The target is the SH3 domain-containing protein of the histone acetyltransferase Rv0428c-like family from Actinomycetes, and the sequence shown may be a single domain of it. The site is a surface of beta strands and their connecting loops, with hydrophobic side chains lying beside charged ones. The binder is a nanobody of 124 residues, numbered sequentially rather than by an antibody scheme.

Target sequence: MGNAGWATWPVGSRVVVRYRIPGGVTDALGVVLRVDASGVEIATKRGPVAVPGELITHAKLVPPAPVRRPRHPDPTEPGGPA

Starting nanobody: EVQLLESGGGEVQPGGSLRLSCAASGFTISGFDMSWYRQAPGKQREWVSTISPGGLKVYAESVKGRFTISRDNAKNTLYLQMSSLRAEDTAVYYCARSPPSPRRLNRGGTEGVWGQGTLVTVKP

Here is the predicted structure of the unmutated complex.
Amino acid sequence: MGNAGWATWPVGSRVVVRYRIPGGVTDALGVVLRVDASGVEIATKRGPVAVPGELITHAKLVPPAPVRRPRHPDPTEPGGPA
Amino acid sequence: EVQLLESGGGEVQPGGSLRLSCAASGFTISGFDMSWYRQAPGKQREWVSTISPGGLKVYAESVKGRFTISRDNAKNTLYLQMSSLRAEDTAVYYCARSPPSPRRLNRGGTEGVWGQGTLVTVKP
């Protein structure tokens, strides 16, 4: 869905990527660490998540995180590294 | 064989500083996202910081402004400079290499390499 726009994202962009996992979909929200034709790696608040491009269903740039709001976590991410 | 070996841990007073090192062998660290994680007793492992191949540095909110990740590519070594240390920073610190390609989704963690850890204790 989000088309190959993510493949051109600069490192450092703040993004959200929705992707398929066993049993459903989940989101990765954070800063692009690495991107190439095969996928994107995003630094989420729980750490880096590597997302294969063929699993991406939706992808977009997002505004910078707010700095003065009460802590209210974003939607659940698939866990961090083991 | 791919290996990571952490060092530099020890005891320090609150407000103190330590520099952790992570010597890598069997691969070139500049080609990967390299990360620090930590685990305090009785708690889940927590991400601390990552440096990308291009040198982008990102930090967990709890350490921003106090910790600095860096690397020395000639020595193939990752560093974590810790300052203004607090009791809650007490943990075993691990370095880790991200998977070689974003195409490889990690099931429950990185598929790469983890060190054995180095203990940091911040004593009152």

All structures and binding outcomes here are computed predictions, not measurements.

In the starting model, the nanobody's framework residue Trp47 lies along the target from Lys45 to Pro48. In CDR2, Thr50 meets target Pro48, Leu56 meets target Val11, and Val58 rests on target Val31, Leu33 and Ala43. Asp33 of CDR1 touches target Leu33 and sits near the like charge of target Glu41. In CDR3, the backbone of Pro99 hydrogen-bonds to target Arg34, Pro102 covers target Gly39 and Val40, and Leu105 leans on target Pro52. This design is the first running best.

The first variant, V58I+R103Y, gives a large predicted loss. It enlarges the binder's Val58, which sits on a hydrophobic patch, and puts an aromatic ring in place of Arg103, which only grazes target Ser38 and Pro52. The variant cannot be placed reliably on the target, so there are no new contacts to interpret, and neither mutation can be blamed alone.

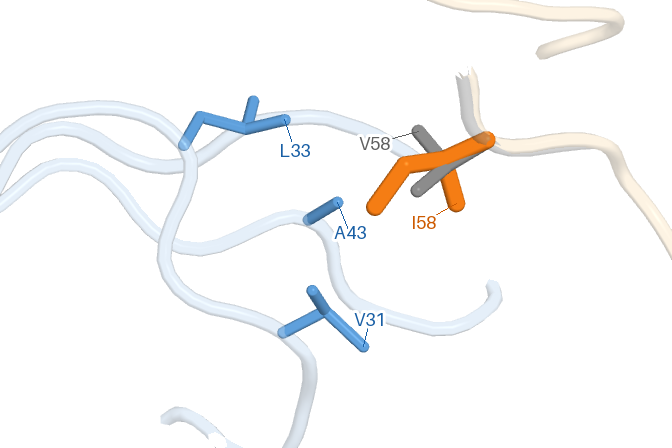
V58I is overlaid on the earlier pose near target Val31, Leu33 and Ala43, with the old side chain gray, the new one orange and the target's residues blue. The close-ups each come from a single predicted structure, whose polar contacts are dashed; the discussion ignores those that don't recur across predictions.

With P102L, predicted affinity rises sharply. Proline at this CDR3 position reaches only target Gly39 and Val40, whereas leucine keeps those and extends to Arg34, Val35 and Ser38. Elsewhere, binder Asp33 now rests against target Arg34 and forms a salt bridge with it, and binder Leu105 picks up target Tyr19. The longer nonpolar side chain probably fills this part of the surface better, and removing the proline ring may also let the loop settle. P102L is carried forward in the new running best.

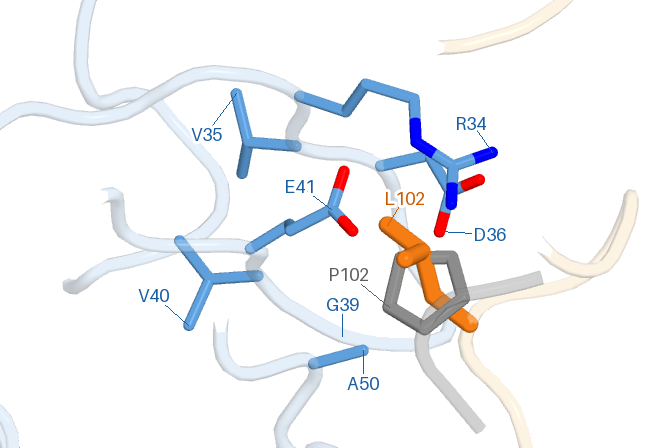
P102L is shown among target Arg34, Val35, Gly39 and Val40.

S98K is strongly disfavored by the calculation. Ser98 of CDR3 has only marginal contact with target Arg34 and Glu41, and lysine forms a salt bridge with the glutamate. However, the pose shifts: although binder Leu102 gains target Asp36, binder Trp47 loses target Lys45 and Arg46, and binder Thr50 leaves target Pro48. The new charge pair seems to come at the expense of established packing.

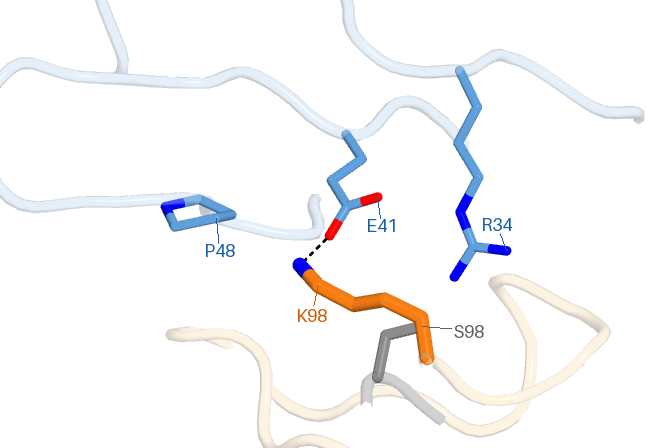
S98K appears beside target Arg34, Glu41 and Pro48.

R104E makes a much poorer predicted binder. Arg104 of CDR3 just brushes target Ala50 and Pro52, and glutamate finds no lasting contact. The nanobody moves, bringing its Leu105 onto target Ala50 and its Asn106 onto target Pro52, while its Thr50, Leu102 and Leu105 lose target Pro48, Ser38 and Tyr19, respectively. The slight contacts of position 104 itself do not explain so large an effect.

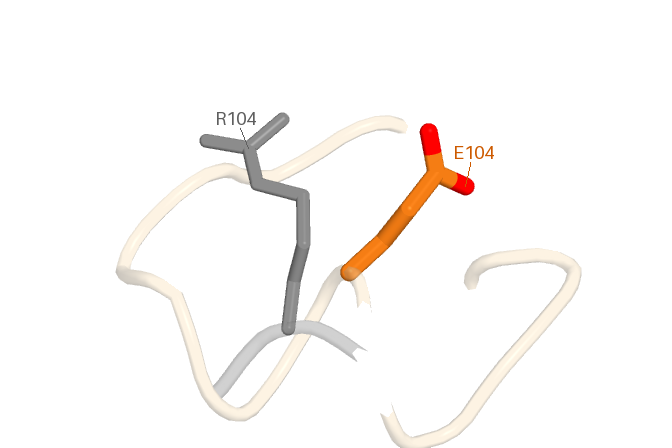
R104E is shown with the old binder overlaid on the new pose and no target residue near enough to draw.

L102Y causes predicted affinity to fall steeply. Tyrosine hydrogen-bonds to target Asp36, including its backbone, and reaches target Ala50, but gives up leucine's packing on target Arg34, Val35 and Val40. In the shifted pose, target Arg34 loses its salt bridge to binder Asp33 and its hydrogen bond to binder Pro99, and binder Leu105 leaves target Tyr19. The ring is probably too large to sit where leucine does.

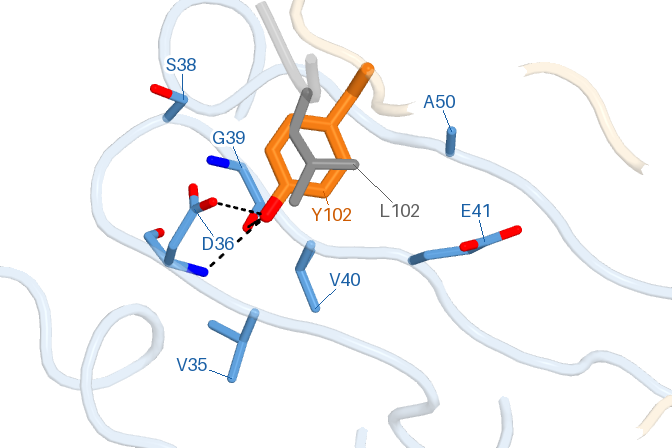
L102Y is drawn with target Val35, Asp36, Ser38, Gly39 and Ala50.

The T50W+S98Q variant is expected to be a far weaker binder. Both mutations enlarge small binder residues, Thr50 against target Pro48 and Ser98 near target Glu41. Crowding is a plausible cause, but the calculation yields no dependable pose, and the two effects cannot be separated.

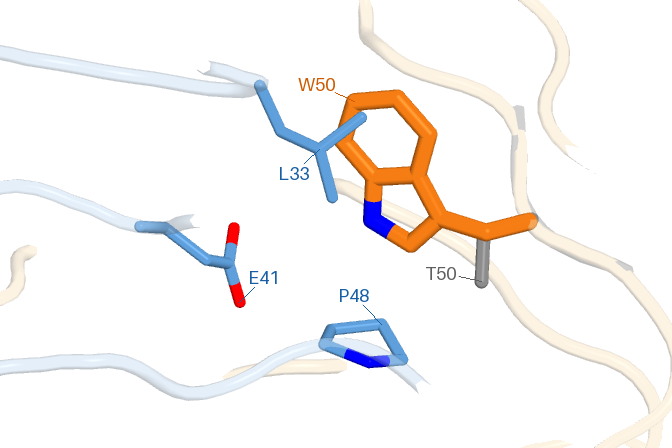
T50W is overlaid on the earlier pose beside target Leu33, Glu41 and Pro48.

N106I brings a predicted loss. Asn106 of CDR3 pairs backbone to backbone with target Ala50, whereas isoleucine instead lies against target Ser38, Gly39, Val51 and Pro52. The pose changes, and although binder Leu102 and Leu105 find new partners, binder Trp47, Thr50 and Leu102 lose target Lys45, Pro48 and Ser38, respectively. The extra hydrophobic contact apparently does not repay the rearrangement.

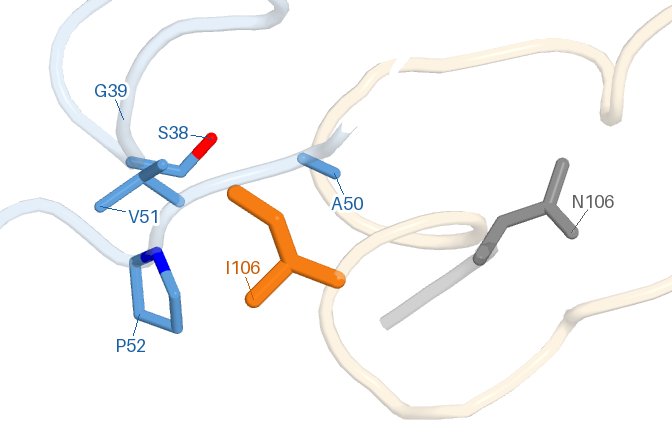
N106I is shown near target Ser38, Gly39, Ala50, Val51 and Pro52, with the old binder overlaid on the new pose.

D33T+R107Y is favored by the calculation. In CDR1, Asp33 has a salt bridge with target Arg34 but lies close to the negative charge of target Glu41. Neutral threonine hydrogen-bonds to both and packs against the glutamate. In CDR3, Arg107 rests on target Tyr19, and the tyrosine replacing it rests on target Val49. Binder Ser52 also gains contact with target Leu33, and binder Ser98 now hydrogen-bonds to target Glu41. Relief of charge repulsion is a reasonable explanation, but neither mutation is tested alone. Both join P102L in the running best.

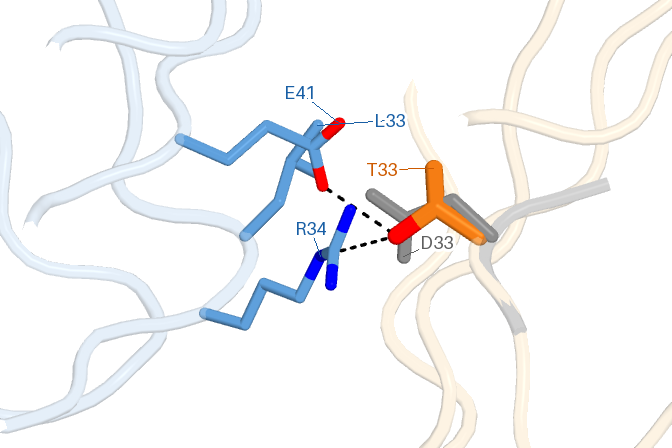
D33T appears with target Leu33, Arg34 and Glu41.

With S52Y, predicted affinity falls a long way. The small Ser52 of CDR2 sits directly against target Leu33, and with tyrosine there the model finds no trustworthy arrangement of the complex. The ring may simply have no room, though there are no contacts to confirm this.

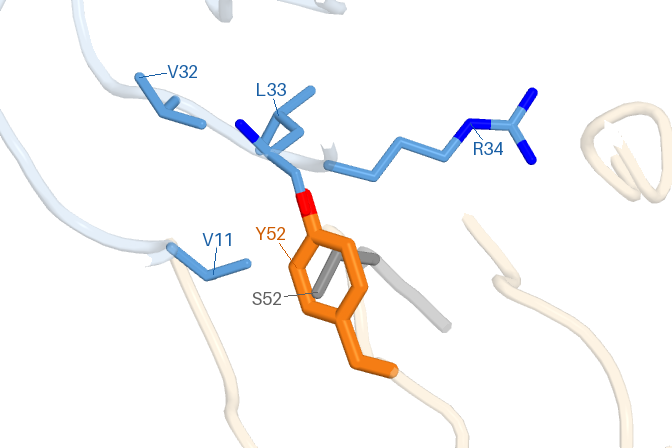
S52Y is drawn near target Val11, Val32, Leu33 and Arg34.

L102I+R103Y produces a large predicted loss. Isoleucine leaves leucine's patch between target Arg34 and Val40 for target Ala50, Val51 and Pro52, and tyrosine loses even the light contact made by binder Arg103. Binder Thr33 and Pro100 no longer hydrogen-bond to target Arg34, and binder Leu105 comes off target Pro52. Isoleucine branches closer to the backbone than leucine, which may redirect the loop, but the tyrosine could also be responsible.

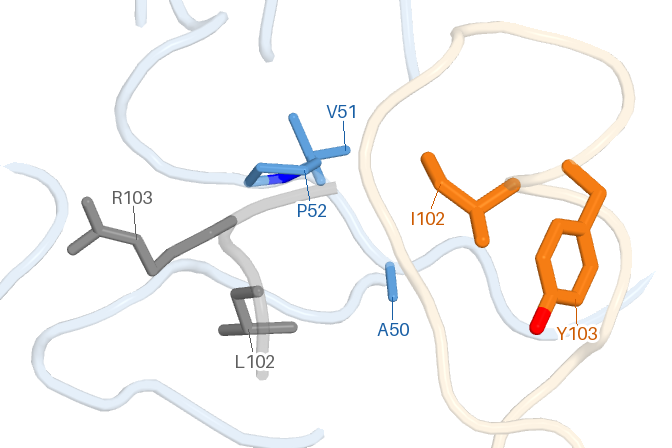
L102I+R103Y is shown by target Ala50, Val51 and Pro52, with the old binder overlaid on the new pose.

P100S+R104E leaves predicted affinity essentially unchanged, and the running best stands. Binder position 100 hydrogen-bonds to target Arg34 through its backbone, which serine does just as proline does. Glutamate at 104, like arginine, only skims target Ala50 and Pro52. R104E alone is strongly disfavored in the earlier design, so its effect appears to depend on the surrounding sequence, whether P100S or D33T+R107Y.

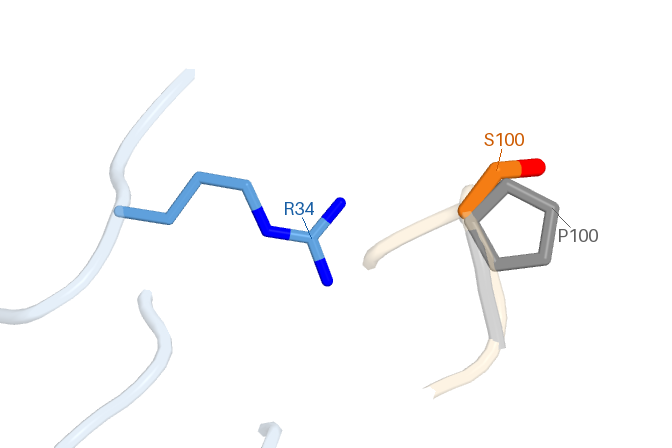
P100S is seen next to target Arg34.

The calculation assesses L102T+L105M as a much poorer predicted binder. At binder position 102, threonine retains only target Ser38 from leucine's patch. At 105, leucine nestles among target Tyr19, Val51, Pro52 and Leu55, whereas methionine holds no stable contact. The pose shifts, and the backbone hydrogen bond between binder Asn106 and target Ala50 disappears. The two leucines probably anchor CDR3, although this variant cannot apportion the loss between them.

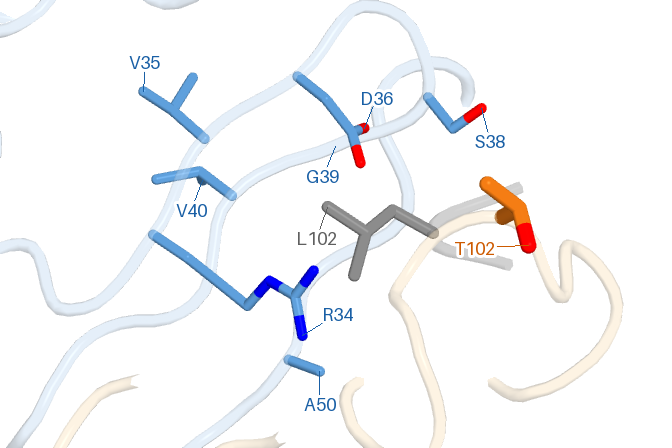
L102T is drawn among target Arg34, Val35, Ser38, Gly39 and Val40.

L102P+L105V is expected to bind more weakly. The restored proline again covers only target Gly39 and Val40, and valine touches target Ala50 instead of the cluster around target Tyr19. Binder Thr33 also loses its hydrogen bond to target Arg34. Both replacements are nonpolar, which suggests that reach and shape matter as well as hydrophobicity.

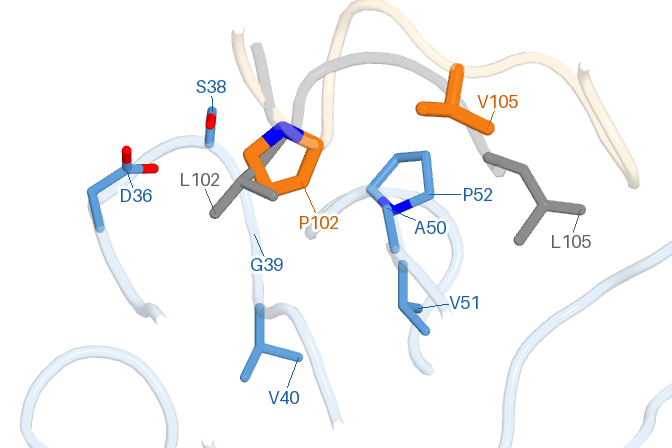
L102P+L105V appears with target Gly39, Val40, Ala50, Val51 and Pro52.

V58W is heavily disfavored by the calculation. In the running best, Val58 of CDR2 touches target Ala43, and tryptophan keeps that contact while adding target Val31. The contacts do not account for the loss, though the bulk of the indole ring may be hard to accommodate.

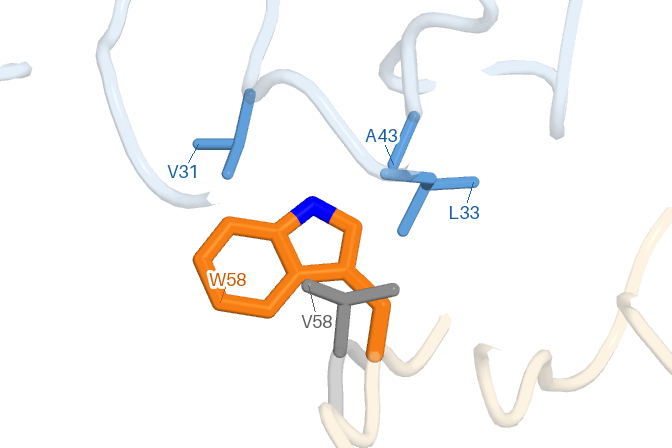
V58W is shown against target Val31, Leu33 and Ala43.

With L105D, predicted affinity falls. Aspartate makes no persistent contact where leucine packs on target Tyr19, Val51, Pro52 and Leu55, probably because a short, charged side chain is better off in water than against a nonpolar patch. Binder Arg104 gains target Pro52 and Glu54, and binder Leu102 trades target Val35 for Ala50. Meanwhile, the hydrogen bonds from binder Thr33 to target Arg34 and from binder Asn106 to target Ala50 are lost.

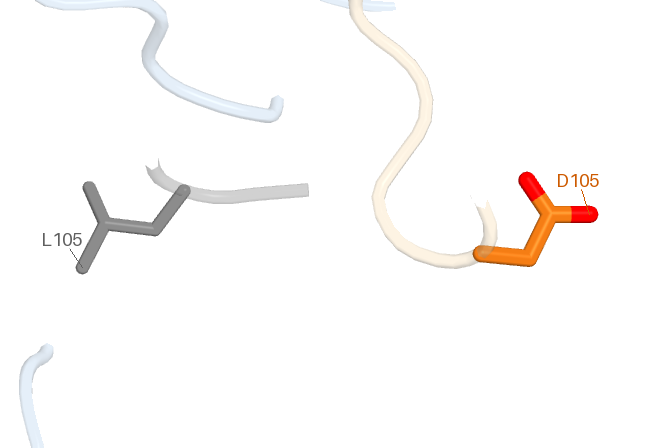
L105D is shown with the old binder overlaid on the new pose and no target residue within drawing distance.

L56Y+P99Y is a poorer predicted binder. In CDR2, tyrosine keeps the contact of Leu56 with target Val11 and spreads onto target Gly12 and Val31. In CDR3, Tyr99 preserves proline's backbone hydrogen bond to target Arg34. Nothing in these contacts explains the decline or assigns it to either mutation.

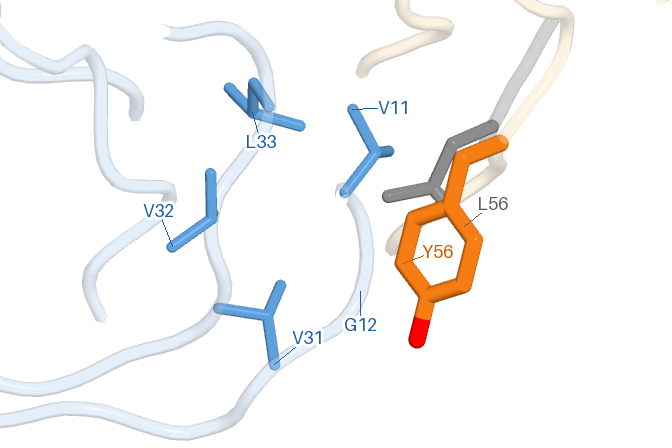
L56Y is drawn beside target Val11, Gly12 and Val31.

R104F makes no appreciable difference to predicted affinity and is not kept. Phenylalanine, like the binder's arginine, stays at the fringe of target Ala50 and Pro52. A hydrophobic ring presumably offers little when it has so little surface to cover.

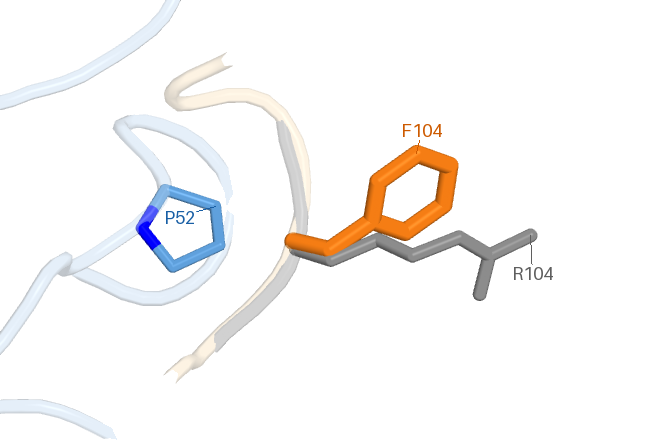
R104F appears near target Pro52.

S98R results in a predicted loss. The hydrogen bond from binder Ser98 to target Glu41 becomes a salt bridge, the arginine also touches target Pro48, and binder Val58 gains target Leu33. These apparent additions leave the outcome unexplained. Together with the lysine result, it suggests that a long, positive side chain suits this position poorly even when it finds the opposite charge.

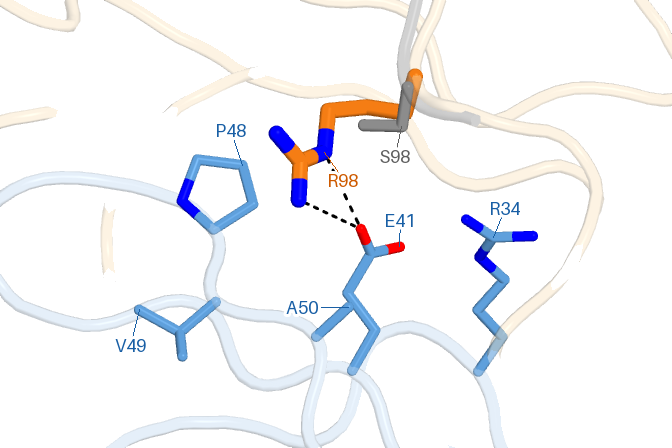
S98R is shown with target Arg34, Glu41 and Pro48.

With R104Q, predicted affinity holds about level, and the running best is retained. Glutamine has the same glancing contact with target Ala50 and Pro52 as arginine, consistent with a binder side chain that contributes little in this design.

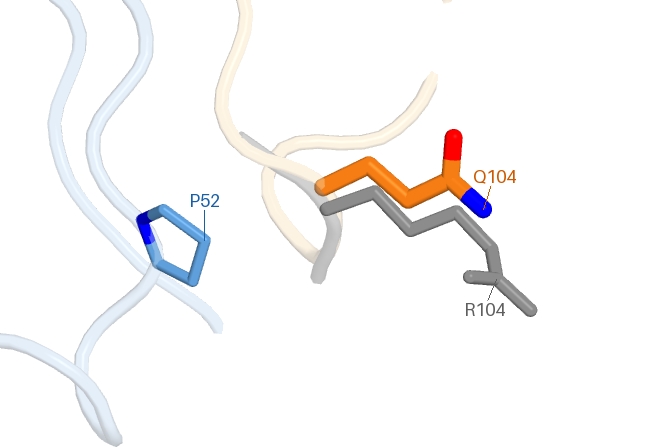
R104Q is seen near target Pro52.

The best design overall is D33T+P102L+R107Y. It is expected to be a much stronger binder than the starting nanobody, and its interface is modelled with confidence.

Final nanobody: EVQLLESGGGEVQPGGSLRLSCAASGFTISGFTMSWYRQAPGKQREWVSTISPGGLKVYAESVKGRFTISRDNAKNTLYLQMSSLRAEDTAVYYCARSPPSLRRLNYGGTEGVWGQGTLVTVKP

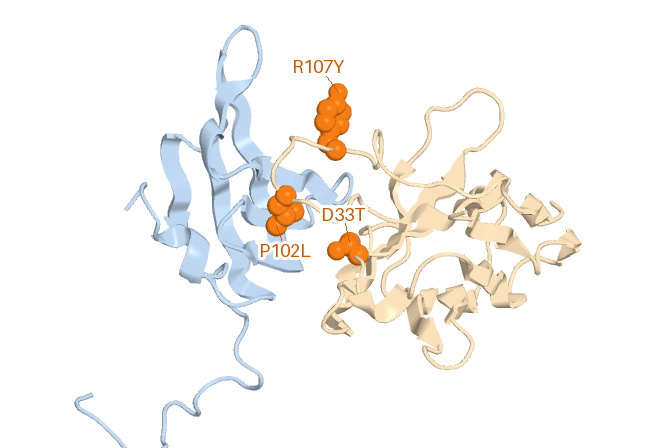
The whole final complex shows the target in pale blue and the binder in pale orange, with the side chains of D33T+P102L+R107Y as orange spheres.

Against this target, the predictions favor a CDR3 anchored by leucines. Binder Leu102 covers target Arg34, Val35 and Ser38 to Val40, and it is the only mutation shown to give a predicted gain by itself. Binder Leu105 fits the nonpolar cluster of target Tyr19, Val51, Pro52 and Leu55. Every variant that replaces either leucine is disfavored, although several carry a second mutation.

At the target's charged pair, Arg34 and Glu41, the predictions favor small, neutral hydrogen-bonding side chains, namely binder Ser98 and Thr33. The threonine shares its credit with binder Tyr107, which lies on target Val49. Backbone hydrogen bonds complete the network, from binder positions 99 and 100 to target Arg34 and from binder Asn106 to target Ala50. Alongside, binder Trp47 covers the target from Lys45 to Pro48, and the compact CDR2 residues Thr50, Ser52, Leu56 and Val58 meet the neighboring hydrophobic surface.

The calculations argue against large aromatic side chains at binder positions 52, 58 and 102, long positive ones at 98, aspartate at 105 and isoleucine at 106. Position 104 tolerates varied chemistry in the final background but offers no predicted gain. In general, an added salt bridge or packing contact is disfavored here when it displaces contacts that the nanobody already makes.